Changes to a minibinder against pyridoxamine 5'-phosphate oxidase, variant by variant

The target is pyridoxamine 5'-phosphate oxidase from Actinomycetes, possibly one domain of it.

Target sequence: MTHTSWAAFEKAEPEFAAAVQARFAQYPHHVLATLRKDGSPRVAGLNVDIRGGELWLGMMAGSMKARDLQRDPRFALHTNPGEGETMPDGDVRISGRAVELVDPPELHRYAEETETPHPFHLFYADLTEVVRITVQGDDLVVRSWTPDHGLRTQRRGNDDEPPREDPAPGA

Starting binder, 72 residues: GIEDLNFEEALSQIDEVLAEILEYGKDGDSEIIFMAQQFFAEAYDIDTKEDNAKLLLKAARGYLKVVERKAQ

Computed backbone of the complex, before any changes:
Amino acid sequence: MTHTSWAAFEKAEPEFAAAVQARFAQYPHHVLATLRKDGSPRVAGLNVDIRGGELWLGMMAGSMKARDLQRDPRFALHTNPGEGETMPDGDVRISGRAVELVDPPELHRYAEETETPHPFHLFYADLTEVVRITVQGDDLVVRSWTPDHGLRTQRRGNDDEPPREDPAPGA
Amino acid sequence: GIEDLNFEEALSQIDEVLAEILEYGKDGDSEIIFMAQQFFAEAYDIDTKEDNAKLLLKAARGYLKVVERKAQ
Repeated sequence: MTHTSWAAFEKAEPEFAAAVQARFAQYPHHVLATLRKDGSPRVAGLNVDIRGGELWLGMMAGSMKARDLQRDPRFALHTNPGEGETMPDGDVRISGRAVELVDPPELHRYAEETETPHPFHLFYADLTEVVRITVQGDDLVVRSWTPDHGLRTQRRGNDDEPPREDPAPGA
Repeated sequence: GIEDLNFEEALSQIDEVLAEILEYGKDGDSEIIFMAQQFFAEAYDIDTKEDNAKLLLKAARGYLKVVERKAQ
């Protein structure tokens, strides 16, 4: 079954994916949003791992965020905003659907590689959108990627003019 | 074993395991402190029930073994 893996995203936009991965690498912990049973939001911290062409979301057995994703796989992920003067490096937001890995040999391999103790839940991401927001000079720069539209870049200055869209690369 | 615990007993054992984990993090190891905070937050989440607490206890004991091995 086809899903939009990290590898597929990286192949489509290698420079953008590298910038996204570098921003995640600045901190070990990030923020995950999931949906409670009544549809209300839950946020929790977690470690995020980009490994073997997948974005992995590992969770404690018994955690409420894992139960949320087992019921409704939609998630949003936001990078740790950091401290003080982190604005030049910007923020990253990822939306997608979490797919639980239940195959025992694959779980054991992951646990050995990452030293993750059993029991745990492991999900990989089926990516729907990746957004990076930065400041470049006087511009606020929003770069967004989806599998359907590819990478789009919009800029706005510090005035009331509407945003401008950069031309598509390689066109 | 863990399967025989009720909710209050499971939480009590989680508290004991977290105290041991935090001893390994007393020098400011941010990953150990983060993990202990996550176990605590999950164990005392308003939605957490007995079955969640038993699984969290198993996971917390597993994590304690990891930090013990890394300290050797």

The structures and binding effects described here were all computed, using a structure prediction model's own assessment of the interface, and none were measured.

The first variant carried three changes on the binder's third helix: p.Asn52Asp, p.Lys58Ile and p.Val66His. In the starting design, Asn52 hydrogen-bonded to the backbone of the target's Gly62 and packed against that residue, Lys58 lay on the target's Pro119, and Val66 on its Pro117. Computed binding went down sharply, so the starting design remained the parent sequence. The model did not settle on a reliable docked arrangement, so the new contacts can't be read, and nothing shows which change did the harm.

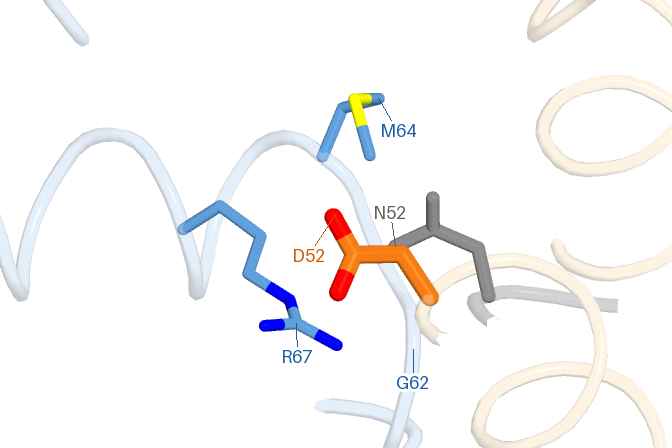
Close-up of p.Asn52Asp laid onto the parent pose, old side chain gray and new one orange, with the target's Gly62, Met64 and Arg67 in blue. Only one of the repeated predictions is pictured each time, with dashes for its possible hydrogen bonds; a bond that most other predictions lack is treated as absent in the text.

The next variant combined p.Phe34Asn on helix 2 with p.Asn52Leu, p.Leu56His and p.Gly62Ile on helix 3. Phe34 covered the target's His29, Gly45 and Leu46; Asn52 held Gly62 as before; Leu56 packed on Met60 and Gly62; and the binder's own Gly62 only grazed Pro117 and His118. This set was expected to reduce affinity by a wide margin, and none of it was kept. No dependable pose came out. Replacing the Phe34 ring with a small polar amide probably cost nonpolar contact, though the other three changes may share the blame.

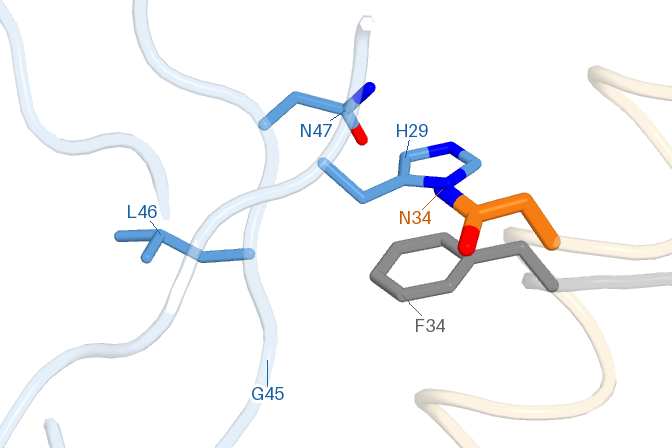
Close-up of p.Phe34Asn laid onto the parent pose, with the target's His29, Gly45, Leu46 and Asn47.

Four changes followed: p.Gln38Asn on helix 2, p.Asp45Thr in the loop after it, and p.Leu56Ile and p.Tyr63Leu on helix 3. Gln38 packed on the target's Met60, Asp45 formed a salt bridge with Arg42 and touched Met64, Leu56 sat against Met60 and Gly62, and Tyr63 made only marginal contact with Pro117. Again there was a large drop in computed binding, and the parent sequence stood. The predicted placement was too uncertain to interpret. Threonine has no charge to offer Arg42, which may have contributed.

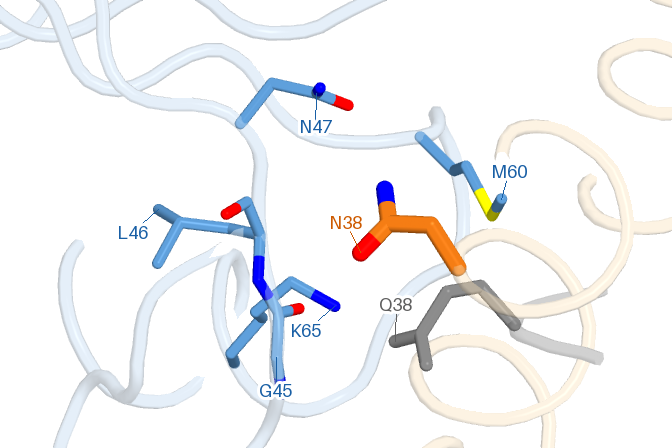
Close-up of p.Gln38Asn laid onto the parent pose, with the target's Gly45, Leu46, Asn47, Met60 and Lys65.

A single change came next, p.Gly62Ser on helix 3, where the binder's glycine just brushed the target's Pro117 and His118. Computed binding went up, and Ser62 joined the parent sequence. The serine packed on Pro117 and hydrogen-bonded to the backbone of His118. Since nothing else was altered, the gain belongs to this residue, probably because its hydroxyl supplied a polar contact that glycine, with no side chain, could not.

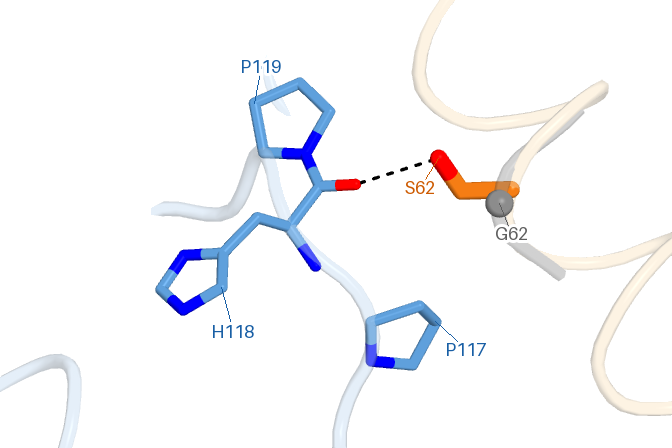
Close-up of p.Gly62Ser, with the target's Pro117, His118 and Pro119.

The following variant brought together p.Glu42Gln on helix 2, p.Thr48Ser in the loop and p.Leu56His on helix 3. Glu42 was a busy residue: it had a salt bridge with the target's Lys65, a hydrogen bond to the backbone of Met64 and packing on Ser63. Thr48 scarcely met Met64, while Leu56 covered Met60 and Gly62. The combination was predicted to bind far less well and was dropped. The model gave no trustworthy pose. Glutamine cannot keep the charge pairing with Lys65, a plausible part of the loss, but the three changes were not separated.

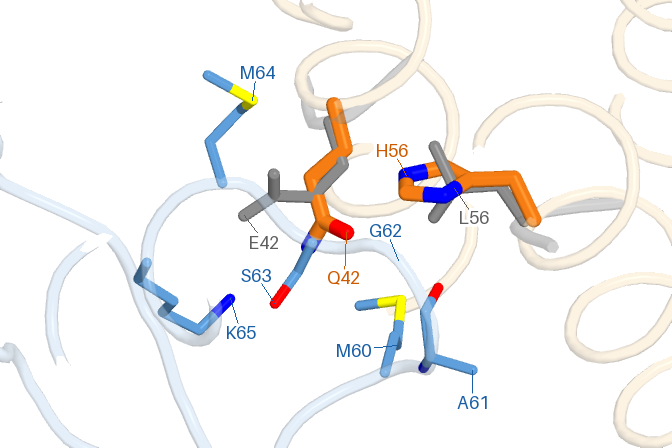
Close-up of p.Glu42Gln and p.Leu56His, with the target's Met60, Ala61, Gly62, Ser63, Met64 and Lys65.

Then came p.Glu31Asp on helix 2 with p.Asp51Gly, p.Asn52Trp and p.Leu55Met on helix 3. Glu31 hydrogen-bonded to the target's His29 and Asn47, Asp51 formed a salt bridge with Arg67, Asn52 contacted Gly62, and Leu55 packed on Ala61 and Gly62. The variant was expected to reduce affinity severely, leaving the parent sequence as it was. With the docking unresolved, no new contacts can be cited. Glycine at 51 removed a charge that had faced Arg67, one possible reason among several.

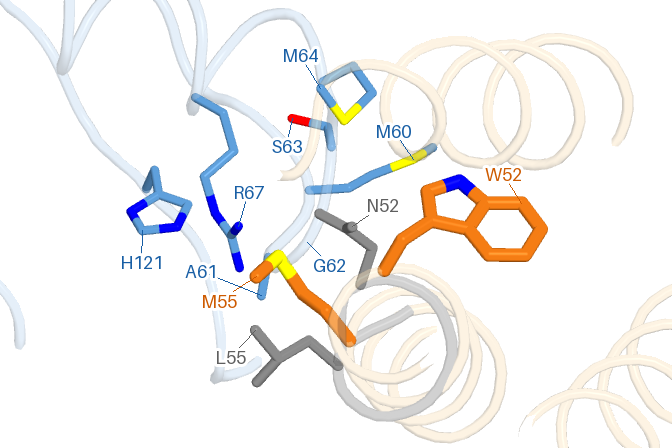
Close-up of p.Leu55Met and p.Asn52Trp laid onto the parent pose, with the target's Met60, Ala61, Gly62, Ser63, Met64, Arg67 and His121.

p.Asn52Asp and p.Val66His returned, this time beside Ser62 and with p.Gly1Ser at the binder's start, a position with no steady target contact. As before, Asn52 bonded to the Gly62 backbone and Val66 lay on Pro117. Computed binding went up, and all three changes were carried forward. Asp52 took over the salt bridge with Arg67, which Asp51 gave up, and packed on Gly62 and Met64. His66 touched Glu115 as well as Pro117, and Ala59 gained contact with Pro119, while Ser62 lost its packing on Pro117. An acid facing Arg67 is a sensible charge match, but the changes were not tested singly.

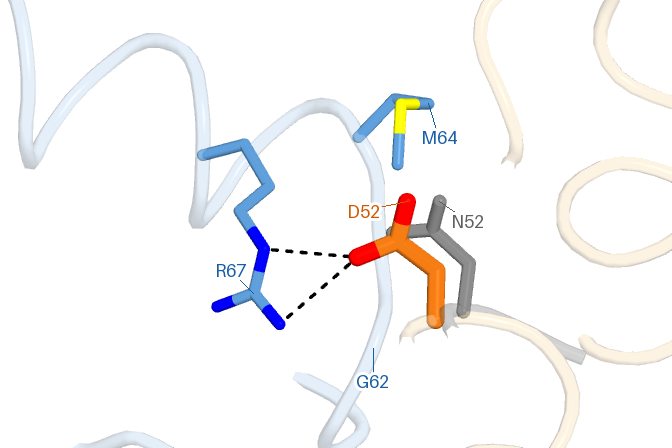
Close-up of p.Asn52Asp, with the target's Gly62, Met64 and Arg67.

The next set was p.Gln13Glu on helix 1, p.Asp29Asn and p.Lys49Gly in loops, and p.Lys58Ile on helix 3. Only Lys58 steadily touched the target, at Pro119. The variant was expected to enhance affinity, and all four changes entered the parent sequence. Ile58 kept the Pro119 contact, and Gln38 gained packing on Gly45. A nonpolar side chain suits proline better than a charged one, which may have helped, although three other changes came with it.

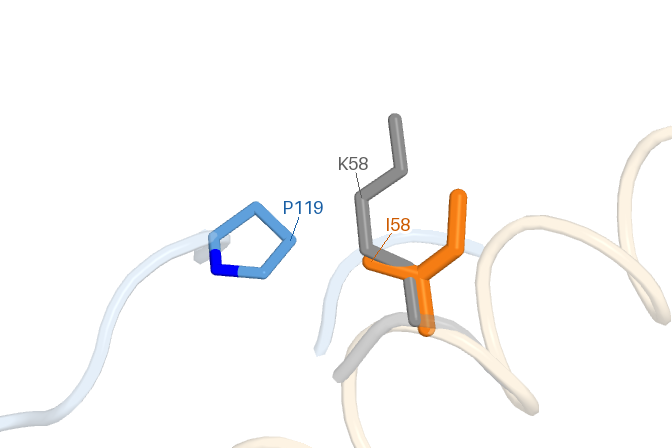
Close-up of p.Lys58Ile, with the target's Pro119.

Three changes away from the main contacts came after that: p.Ser12Glu on helix 1, and p.Ser30Glu and p.Phe40Lys on helix 2. Ser30 had only a glancing contact with the target's His29, and the other two had none that lasted. Up went computed binding once more, and the three were retained. Glu30 touched His29 as lightly as the serine had, and the other positions stayed clear of the target, so the contacts do not explain the gain.

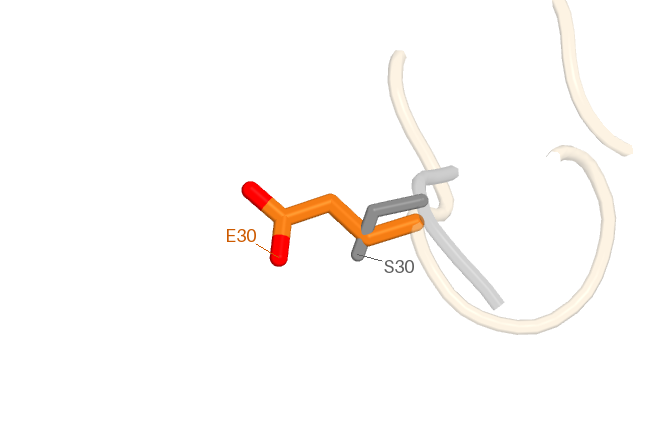
Close-up of p.Ser30Glu, with no target residue close enough to be drawn.

The next variant rebuilt much of the helix 2 face with p.Phe34Tyr, p.Met35Lys and p.Gln38Tyr, and added p.Asp52Asn on helix 3. Phe34 packed on the target's His29, Gly45 and Leu46, and Met35 on Met60. Gln38 now hydrogen-bonded to the backbone of Gly45 and packed on Gly45 and Met60, while Asp52 held Arg67. Computed binding fell steeply, and the parent sequence was unchanged. Tyr34 kept only His29, Lys35 swapped Met60 for a hydrogen bond to Asn47, and Asn52 bonded to Arg67 without a salt bridge. Tyr38 gained contacts with His29 and Leu46, but Glu31 lost its bond to Asn47 and Leu56 its packing on Met60. The new contacts perhaps did not repay the nonpolar ones lost.

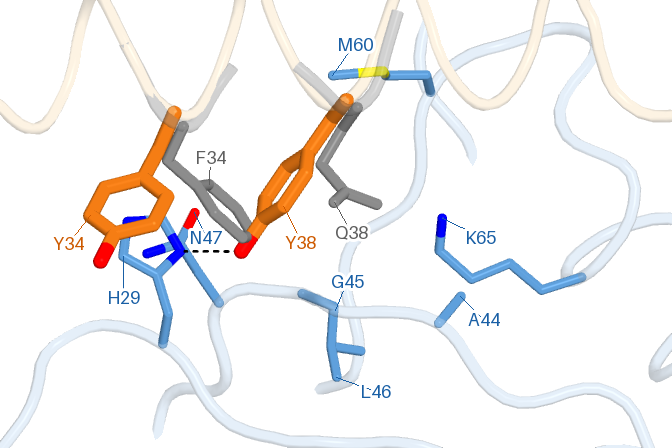
Close-up of p.Gln38Tyr and p.Phe34Tyr, with the target's His29, Ala44, Gly45, Leu46, Asn47, Met60 and Lys65.

p.Asp47Asn, p.Asp52Asn and p.His66Arg were tried together. Asp47, in the loop, formed a salt bridge with the target's Arg42 and packed on Met64; Asp52 paired with Arg67; His66 lay on Glu115 and Pro117. This was expected to reduce affinity greatly, and the parent sequence held. Asn47 had no steady contact, Asn52 kept only packing on Gly62, Arg66 touched Pro117 alone, and Ala59 came off Pro119. Losing two negative charges opposite two arginines is the likeliest reason, though the arginine at 66 cannot be cleared.

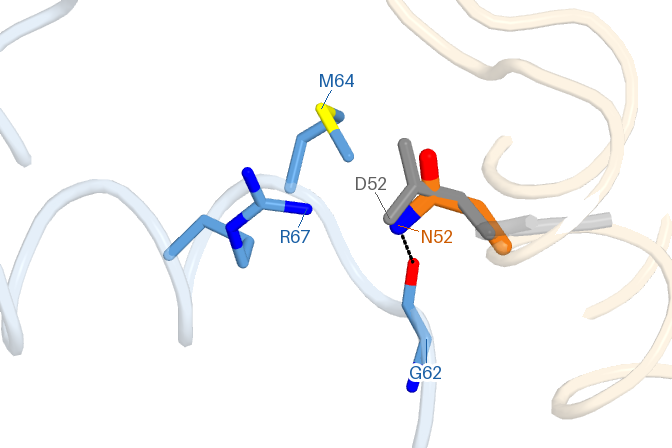
Close-up of p.Asp52Asn, with the target's Gly62, Met64 and Arg67.

A lone change on helix 2, p.Glu31Gln, tested the residue that hydrogen-bonded to the target's His29 and Asn47. Computed binding hardly moved, and glutamic acid was kept. Gln31 made the same two hydrogen bonds, which suggests that polarity matters here more than negative charge.

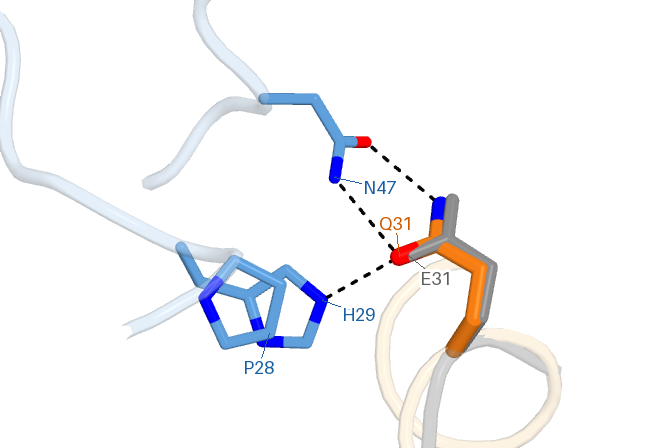
Close-up of p.Glu31Gln, with the target's Pro28, His29 and Asn47.

p.Gln38Tyr was then made alone, replacing the side chain that bonded to the Gly45 backbone and packed on Gly45 and Met60. Computed binding went down by a large amount, and Gln38 stayed. Tyr38 bonded to His29 and packed on His29, Gly45 and Met60, but Glu31 lost its bond to Asn47 and Phe34 its packing on Gly45 and Leu46. The larger ring probably disturbed its neighbors.

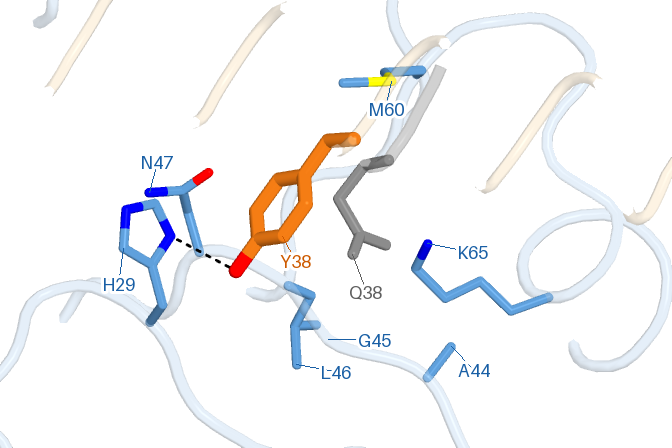
Close-up of p.Gln38Tyr, with the target's His29, Ala44, Gly45, Leu46, Asn47, Met60 and Lys65.

On helix 3, p.Ala59Ile enlarged a small side chain resting on the target's Pro119. The prediction was a marked loss of affinity, and alanine was kept. Ile59 reached Ala61 as well as Pro119, Gln38 gained a hydrogen bond to Lys65, and Tyr63 packed on Pro117. Against that, Met35 and Gln38 came away from Met60, and Leu55 from Ala61. The added bulk probably shifted the fit at the expense of those contacts.

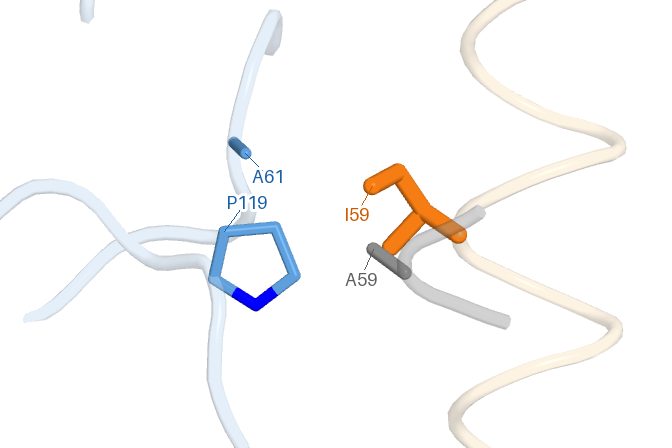
Close-up of p.Ala59Ile, with the target's Ala61 and Pro119.

p.Leu55Tyr, also on helix 3, replaced a leucine packed on the target's Ala61 and Gly62. Computed binding again dropped heavily, and the leucine remained. Tyr55 still packed on both residues, so the listed contacts do not account for the loss; a poorer fit for the bulkier, more polar ring is only a possibility.

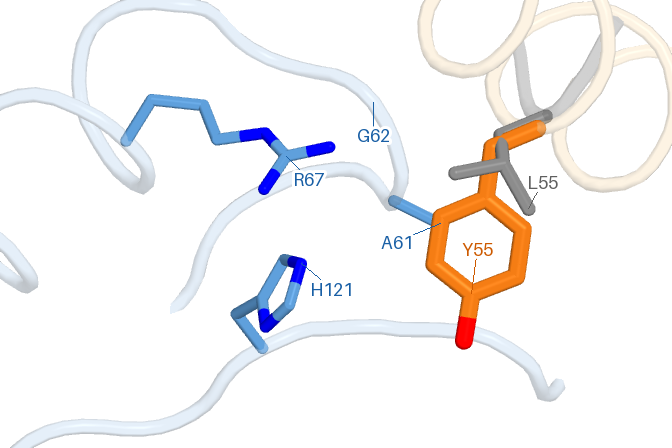
Close-up of p.Leu55Tyr, with the target's Ala61, Gly62, Arg67 and His121.

The best design overall was therefore the parent sequence as it stood after p.Ser12Glu, p.Ser30Glu and p.Phe40Lys were added, and its computed binding was far better than that of the starting design.

Best design: SIEDLNFEEALEEIDEVLAEILEYGKDGNEEIIFMAQQFKAEAYDIDTGEDDAKLLLIAARSYLKHVERKAQ

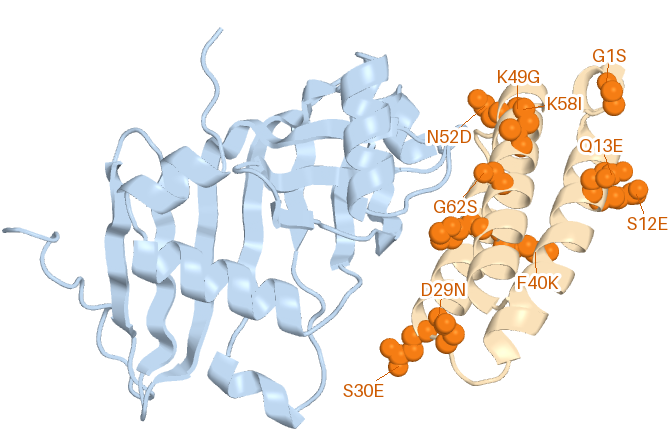
The whole final complex, with the target in pale blue, the binder in pale orange and the side chains that differ from the start as orange spheres.

What the predictions favor for this target is a binder with acids facing its basic residues and compact nonpolar side chains over its methionine, glycine and proline surface. Glu42 opposite Lys65, Asp45 and Asp47 opposite Arg42, and Asp52 opposite Arg67 fit that pattern. Every variant that neutralized one of them did much worse, but always alongside other changes. Phe34, Met35 and Leu56 supply nonpolar contact around Leu46, Met60 and Gly62, and their replacements also failed only in groups. The single changes give firmer guidance: keep Gln38 and Leu55 rather than tyrosine, keep Ala59 small beside Pro119, and place serine at 62 to reach the His118 backbone. Position 31 needs a side chain that can hydrogen-bond to His29 and Asn47, and Glu and Gln served about equally. Ile58 on Pro119 and His66 on Glu115 and Pro117 belong to the best design, but their separate worth is unproven. Above all, avoid bulk where the fit is already close, and retest a change when its surroundings differ: p.Asn52Asp, p.Lys58Ile and p.Val66His failed together at first, yet all three ended up in the best design.